Antibody side chains on the helices of a DUF3572 protein

The surface this binder covers is mostly helical, with many acidic side chains and a patch of alanine, leucine and valine. It belongs to a DUF3572 domain-containing protein from Alphaproteobacteria.

Here is the target: MTPHSAEIFALEALAWMAQDEDVLSLFLNASGSSVADLKAQAQSSEFLLAVLDFILLEDQWVLDCAEACHCDPNMIGLARQALPGGAIVHWT

Here is the starting antibody Fv: VH: EVQLVQSGAEVKKPGESLKISCKGSGYNFNRSSIGWVRQMPGKGLEWMGMIDLRKDKLYYSEKFKVQVTISADKSISTAYLQWSSLKASDTAMYYCARGNWRLKYGLDYWGQGTLVTVSS VL: DIVMTQTPLSLSVTPGQPASISCRSSQSVEGLLGIQQLHWYLQKPGQSPQLLIYEASNRFSGVPDRFSGSGSGTDFTLKISRVEAEDVGVYYCMQNLETPFTFGQGTKVEIK

Predicted structure:
């Protein structure tokens, strides 16, 4: 998966999150962001990493996002690793 | 594959009750939604309401709010549309459709429809 | 309620020719992140409606690329680049920005 493909996927995951006000509200509180910030920050790989990291906190959110995006649940983790700055964290 | 299978056609008299069903399979029914859409003979589509099964929340179009009851039984992946007292004007095709999370519960997969005929 | 207005209400097309259907909403249907909460459906004769285009411009799974959607805010267009016999039916736009979700009146597409 290329960094560009990972950015496209992360934007789809953000679009999924934005369609559920409950999940979006939790993310905004955790990240200190506001609704007004979302569109501007969506261009940032750091912000997209934060989106994917947030989804990865809950197995059910990973499954819901994957179903919504018509992908394998592993895609969220793969995209996280492929984003600029994502591959520098390698934990077992 | 995602499938929505509705109960069969009904022929009823005015004043009778009716409960029609919509069974979902091939996806996580309990974390999705089911919407109901009416189509009167020769007419367009009308959204009646929906049940959000993840949040256990009901939404009704004001036009239908007092005419029908929307419900579900999660244990058998089935949603229901129910009338306590049918009128001849309830003669229509009734569709159920799945609300996809990604579409903000916009309707992606549809049942085959249940024809309800109410004749005096 | 958001009113959805389609034009034309009926369209007769020679096979292989393009078709264009307009949908206009009484208020913007733009959601968060600029996502247009506007979808297109086709109901073929004797069949259930099927999703064609979601969020104004995205083709749903299995939909041929001759179908395309465009527009934003209050003004949306569905185009069929080359109409085929299987494209006959009634086309509906629908908004889901807010409840109640509302459909346009439908556009009947026929082959002449």
């Amino acid at each position: 998966m290329t960094p560009h493909s990972a950015e496209i996927f992360a934007l789809e995951a953000l679009a999924w999150m934005a369609q559920d006000e409950d999940v979006l509200s939790l993310f905004l509180n955790a990240s200190g962001s506001s609704v007004a910030d979302l569109k501007a920050q969506a261009q940032s790989s750091e912000f997209l990493l934060a989106v994917l990291d947030f989804i990865l906190l809950e197995d059910q959110w990973v499954l819901d996002c994957a179903e919504a995006c018509h992908c394998d649940p592993n895609m969220i983790g793969l995209a996280r690793q492929a984003l600029p700055g994502g591959a520098i964290v390698h934990w077992t | 594959e995602v499938q929505l299978v509705q109960s069969g056609a009904e022929v009823k008299k005015p004043g009778e009750s009716l409960k029609i069903s919509c069974k979902g399979s091939g996806y996580n029914f309990n974390r999705s939604s089911i919407g109901w859409v009416r189509q009167m003979p020769g007419k367009g589509l009308e959204w009646m309401g929906m049940i959000d099964l993840r949040k256990d929340k009901l939404y009704y179009s004001e036009k239908f709010k007092v005419q029908v009851t929307i419900s579900a039984d999660k244990s058998i992946s089935t949603a229901y549309l129910q009338w306590s007292s049918l009128k001849a004007s309830d003669t229509a095709m009734y569709y159920c459709a799945r609300g996809n999370w990604r579409l903000k519960y916009g309707l992606d997969y549809w049942g085959q429809g249940t024809l309800v005929t109410v004749s005096s | 309620d958001i009113v959805m207005t389609q034009t034309p209400l009926s369209l007769s097309v020679t096979p292989g020719q393009p078709a264009s259907i307009s949908c206009r909403s009484s208020q913007s249907v733009e959601g968060l992140l600029g996502i247009q909460q506007l979808h297109w459906y086709l109901q073929k004769p004797g069949q259930s409606p099927q999703l064609l285009i979601y969020e104004a411009s995205n083709r749903f799974s299995g939909v041929p690329d001759r179908f395309s959607g465009s527009g934003s805010g209050t003004d949306f267009t569905l185009k069929i680049s080359r109409v085929e016999a299987e494209d006959v039916g009634v086309y509906y736009c629908m908004q889901n920005l807010e409840t109640p979700f509302t459909f346009g009146q439908g556009t009947k597409v026929e082959i002449k």

Every structure here is predicted, and every verdict on binding is computed from those structures rather than measured. H: and L: mark the binder's heavy and light chains, unprefixed residues are the target's, and numbering runs sequentially along each chain. Each step is compared with the best design so far.

1. How would aspartate in place of L:Gly34, a CDR-L1 residue with no lasting target contact, change the interaction? It is predicted to strengthen it, and the edit is kept. The aspartate rests against Lys39 in a salt bridge, and L:Leu33 now reaches that lysine too. Pairing opposite charges probably explains the gain.

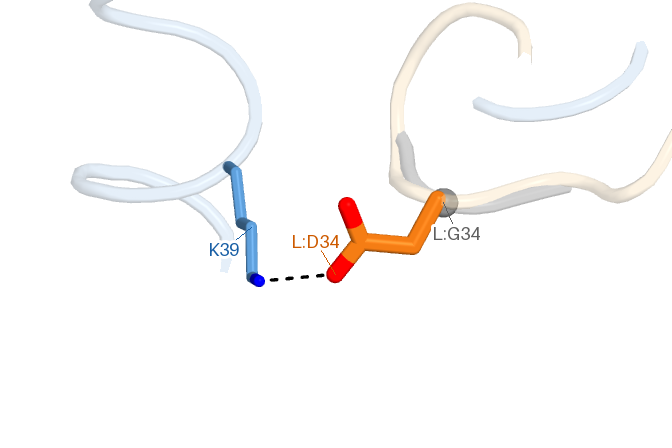
Aspartate in place of L:Gly34 beside Lys39, with the old residue gray, the new one orange and the target blue. Dashes in these pictures mark polar contacts in a single prediction; the description keeps to bonds found in a majority of the models.

2. Imagine tyrosine in place of H:Lys55, methionine in place of H:Arg102 and asparagine in place of L:Leu33. The lysine pairs with Asp22, the arginine pairs with Glu12, and the leucine sits among Leu14, Ala18, Leu38 and Lys39. How would affinity compare? It is predicted to be far lower, with no reliable placement of the binder. Lost charges and lost hydrophobic contact could both matter, but we cannot single out an edit.

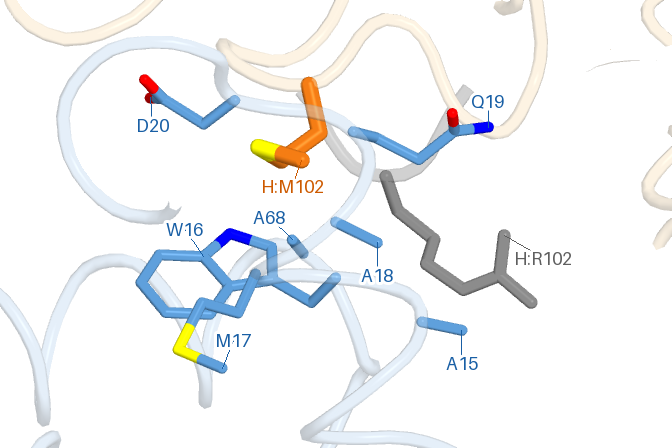
Methionine in place of H:Arg102, overlaid on the earlier pose, near Ala15, Trp16, Gln19 and Ala68.

3. Is binding impaired by lysine in place of H:Arg31, which lies against Gln60 and bridges from CDR-H1 to Asp64? Yes, severely, in the prediction, and the binder's position becomes uncertain. Since the charge is preserved, arginine's reach or its flat, hydrogen-bonding tip may be what counts.

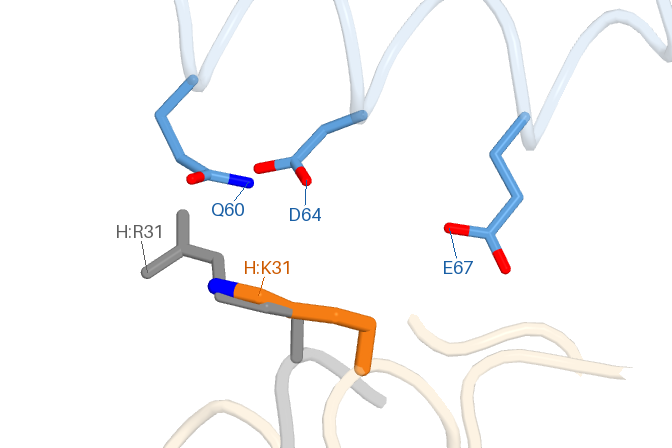
Lysine in place of H:Arg31, with Gln60, Asp64 and Glu67.

4. How would phenylalanine in place of H:Leu103, a CDR-H3 residue that only grazes Gln19, change the interaction? It is expected to weaken it. The ring meets Ala68 and L:Leu33 reaches Ala15, but L:Glu55 loses its hydrogen bond to Gln19. Perhaps the added bulk disturbs the fit around that glutamine.

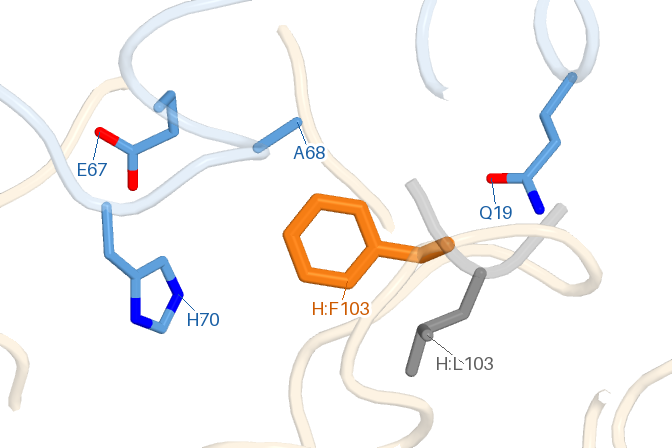
Phenylalanine in place of H:Leu103, among Gln19, Glu67, Ala68 and His70.

5. Picture tyrosine in place of L:Asp34, the salt-bridge partner of Lys39. How would affinity compare? The computed affinity is lower. Tyrosine still leans on Lys39, but the bridge is gone, suggesting that charge matters here beyond simple contact.

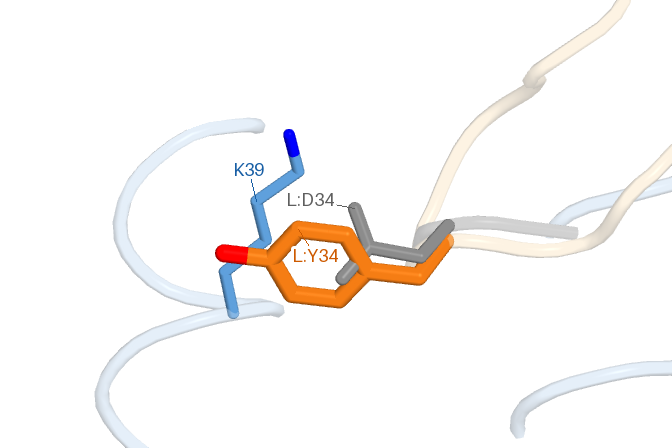
Tyrosine in place of L:Asp34, next to Lys39.

6. Take valine in place of H:Lys55, tryptophan in place of L:Leu33 and leucine in place of L:Gln37. The old residues respectively pair with Asp22, cover the patch around Leu14 and hydrogen-bond to Gln19. Is binding impaired? Yes, predicted binding falls steeply, and no convincing complex emerges. Crowding or lost polar partners could be responsible, though the edits cannot be separated.

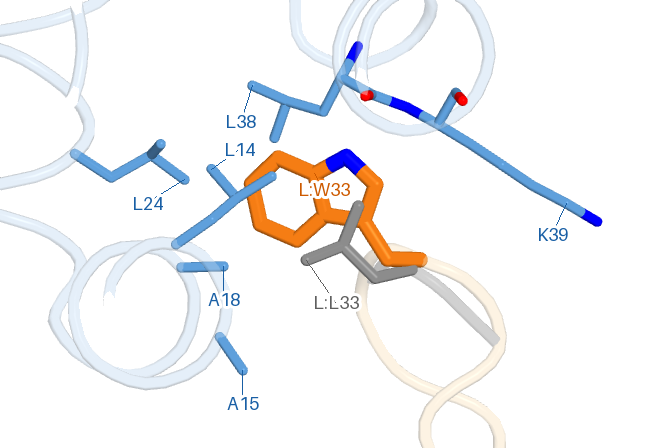
Tryptophan in place of L:Leu33, overlaid on the earlier pose, near Leu14, Ala18, Leu38 and Lys39.

7. How would asparagine in place of H:Lys104, which rests on Gln19 from CDR-H3, change the interaction? It is predicted to weaken it greatly, leaving no dependable arrangement to inspect. Asparagine is shorter and neutral, so it may lack the reach or the attraction to this acidic surface.

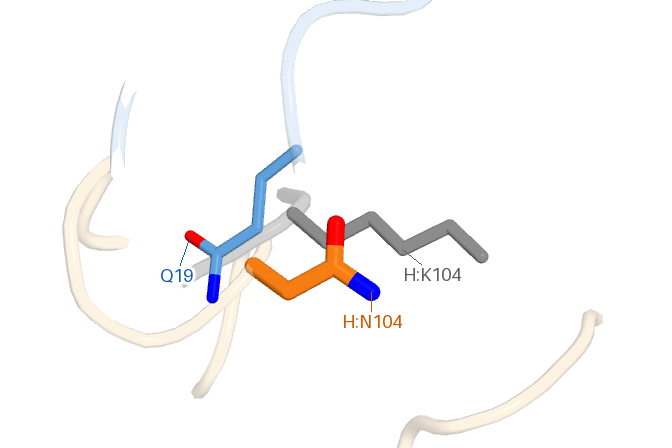
Asparagine in place of H:Lys104, beside Gln19.

8. Suppose the only difference is threonine in place of L:Ile35, a CDR-L1 residue touching Ala15. How would affinity compare? Modelled affinity is much lower, and where the binder sits is unclear. Both side chains are branched, but the smaller, more polar threonine probably covers alanine's methyl group poorly.

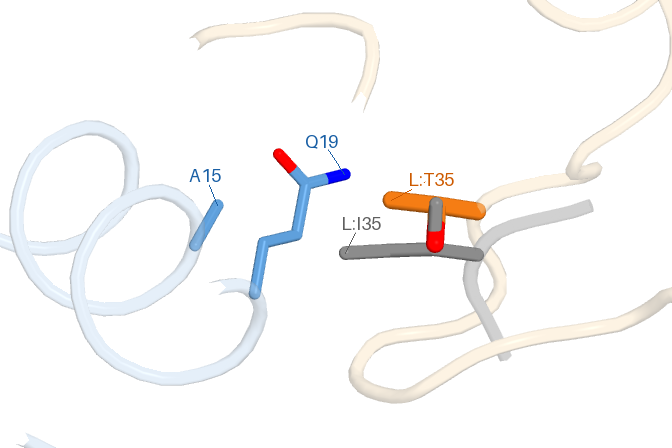
Threonine in place of L:Ile35, with Ala15 and Gln19.

9. Is binding impaired by isoleucine in place of H:Trp101, which presses against Trp16 and Asp64 from CDR-H3? Not at all; predicted binding is enhanced, and this becomes the best design so far. Isoleucine contacts Asp20, while H:Asn100 gains a hydrogen bond to the Ala68 backbone and H:Arg102 reaches Cys69. A smaller nonpolar side chain may let the loop settle more snugly.

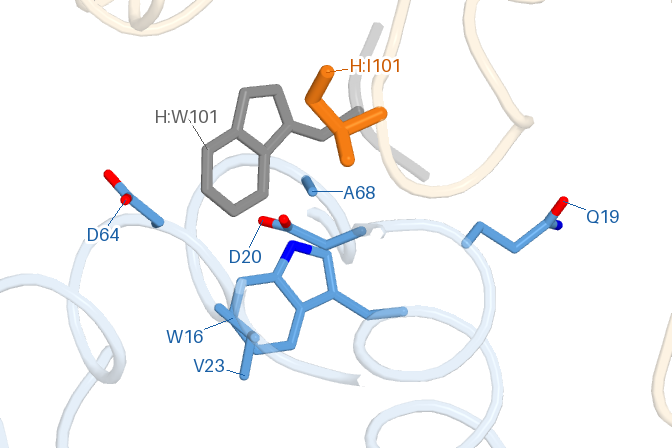
Isoleucine in place of H:Trp101, near Trp16, Asp20, Asp64 and Ala68.

10. How would the interaction change with glutamate in place of H:Arg102, the CDR-H3 residue that pairs with Glu12 and lies across Ala15, Trp16, Ala68 and Cys69? It is expected to weaken sharply, and the binder finds no clear seat. Reversing the charge probably turns attraction to Glu12 into repulsion.

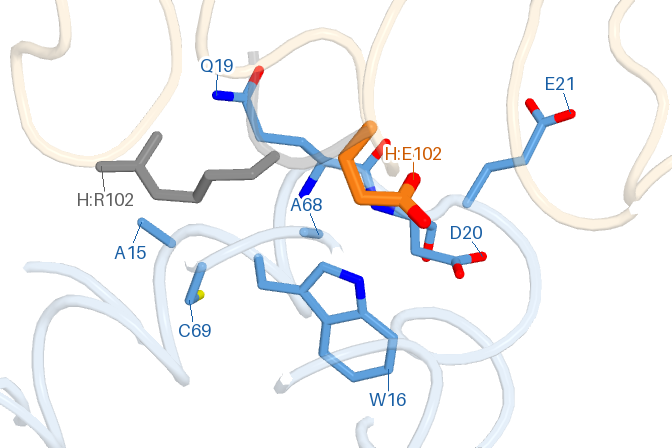
Glutamate in place of H:Arg102, overlaid on the earlier pose, near Ala15, Trp16, Ala68 and Cys69.

11. Imagine glutamate in place of L:Leu33, which nestles against Leu14, Ala18 and Leu38. How would affinity compare? It is computed to be far lower, with no trustworthy bound structure. Burying a carboxylate against these nonpolar side chains would likely strip away its water and offer nothing in return.

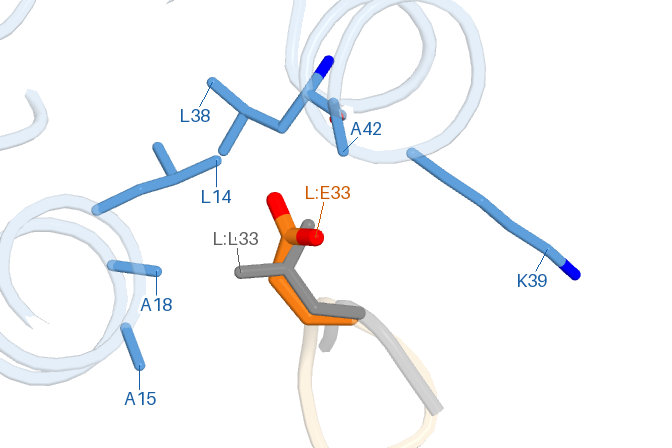
Glutamate in place of L:Leu33, facing Leu14, Ala18 and Leu38.

12. Is binding impaired by phenylalanine in place of L:Leu33, on that same patch? Yes, heavily, according to the prediction, which leaves the binder's placement unresolved. Being hydrophobic is apparently not enough: the patch seems to need leucine's size and shape too.

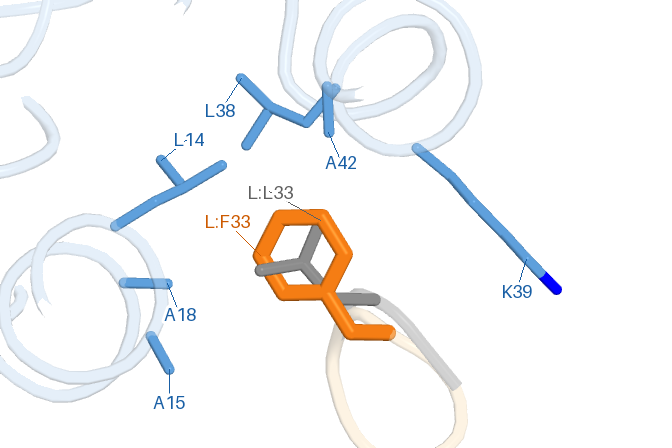
Phenylalanine in place of L:Leu33, facing Leu14, Ala18 and Leu38.

13. How would lysine in place of H:Arg54, a CDR-H2 partner of Asp20, change the interaction? Predicted strength stays about the same, so the edit is not kept. Lysine preserves the salt bridge, which may be enough here. Elsewhere H:Lys55 loses its bridge to Asp22, L:Leu32 its contact with Val35 and L:Gln37 its hydrogen bond to Gln19; the contacts do not explain why this costs so little.

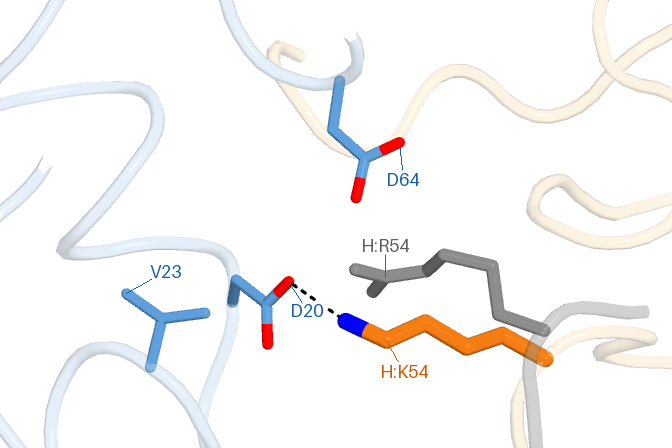
Lysine in place of H:Arg54, with Asp20, Val23 and Asp64.

14. Consider arginine in place of H:Asn28, histidine in place of H:Arg54 and isoleucine in place of L:Leu32. The asparagine, in CDR-H1, only brushes Glu67, H:Arg54 pairs with Asp20, and the leucine touches Ala18 and Val35. How would affinity compare? Predicted affinity is higher, and all three edits are carried forward. H:Arg28 forms salt bridges with Asp64 and Glu67, lies along Leu63, and hydrogen-bonds to Gln60 and the Leu63 backbone, while its own backbone bonds to Glu67. H:His54 has no persistent partner, and L:Ile32 keeps the leucine's contacts. The arginine's network is a plausible explanation, but no variant isolates it.

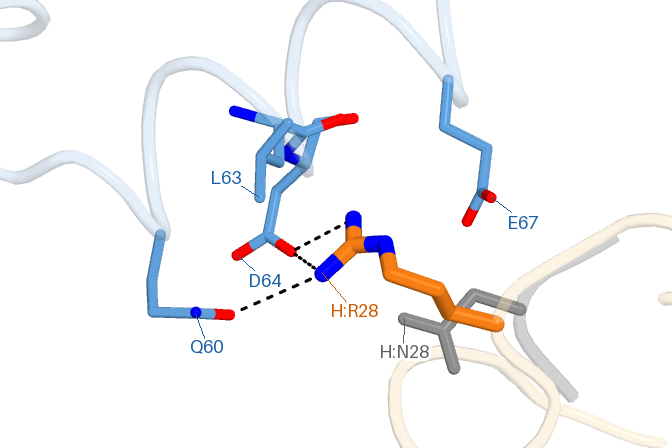
Arginine in place of H:Asn28, alongside Gln60, Leu63, Asp64 and Glu67.

15. Is binding impaired by threonine in place of H:Ile101, which sits against Asp20? Yes, modelled binding is far weaker. Threonine hydrogen-bonds to Trp16, but H:Arg102 trades Glu12, Ala15 and Ala68 for contact with Gln19 and Asp20. The new bond probably cannot repay the disturbance to that arginine.

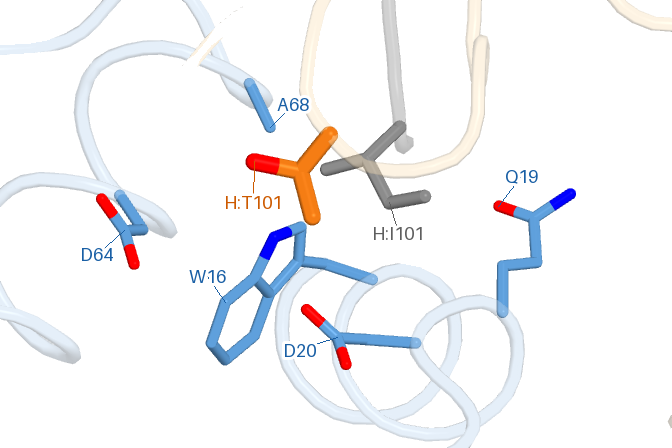
Threonine in place of H:Ile101, near Trp16, Gln19 and Asp20.

16. How would threonine in place of H:Lys104, still resting on Gln19, change the interaction? It is predicted to weaken it greatly. Threonine scarcely reaches Gln19 or Ala68. Although H:Tyr105 gains a hydrogen bond to the Ala68 backbone, H:Ile101 leaves Asp20 and H:Arg102 loses Glu12 and Ala15. Together with the asparagine result, this suggests that lysine's length or charge helps position the loop.

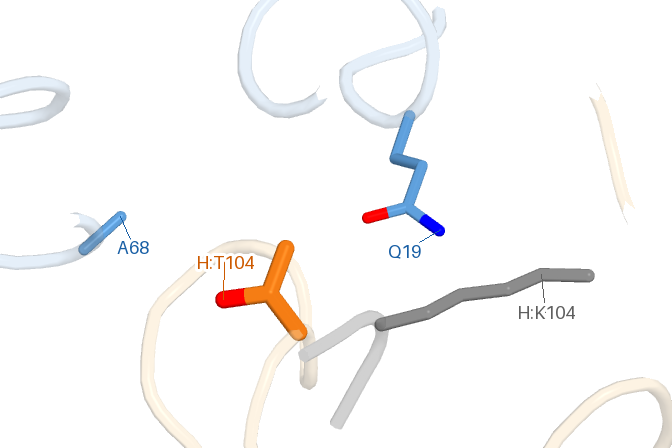
Threonine in place of H:Lys104, with the old binder overlaid on the new pose, near Gln19 and Ala68.

The best design overall comes from step 14 and carries L:Asp34, H:Ile101, H:Arg28, H:His54 and L:Ile32. It is predicted to bind far better than the start, through a confidently modelled interface.

Here is its sequence: VH: EVQLVQSGAEVKKPGESLKISCKGSGYRFNRSSIGWVRQMPGKGLEWMGMIDLHKDKLYYSEKFKVQVTISADKSISTAYLQWSSLKASDTAMYYCARGNIRLKYGLDYWGQGTLVTVSS VL: DIVMTQTPLSLSVTPGQPASISCRSSQSVEGILDIQQLHWYLQKPGQSPQLLIYEASNRFSGVPDRFSGSGSGTDFTLKISRVEAEDVGVYYCMQNLETPFTFGQGTKVEIK

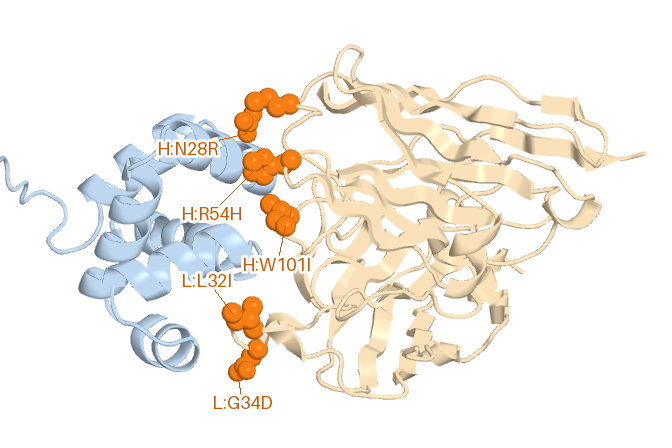
The final complex, with the target pale blue, the binder pale orange and side chains that differ from the start as orange spheres.

So what does this target want? The predictions favor long, positive side chains facing its acids: arginine at H:102 for Glu12 and at H:31 for Asp64. H:Arg28 near Asp64 and Glu67, and H:Lys55 near Asp20 and Asp22, fit that pattern, though neither is tested alone. Opposite Lys39 the preferred charge reverses, favoring aspartate at L:34. Gln19 is served by lysine at H:104, with L:Gln37 supplying a hydrogen bond.

The predictions also favor medium-sized, branched, nonpolar residues: leucine at L:33 against Leu14, Ala18 and Leu38, isoleucine at L:35 over Ala15, and isoleucine at H:101. H:54 appears more tolerant. They argue against aromatic rings at L:33, H:101 and H:103, acids at L:33 and H:102, short polar residues at L:35, H:101 and H:104, and even lysine at H:31.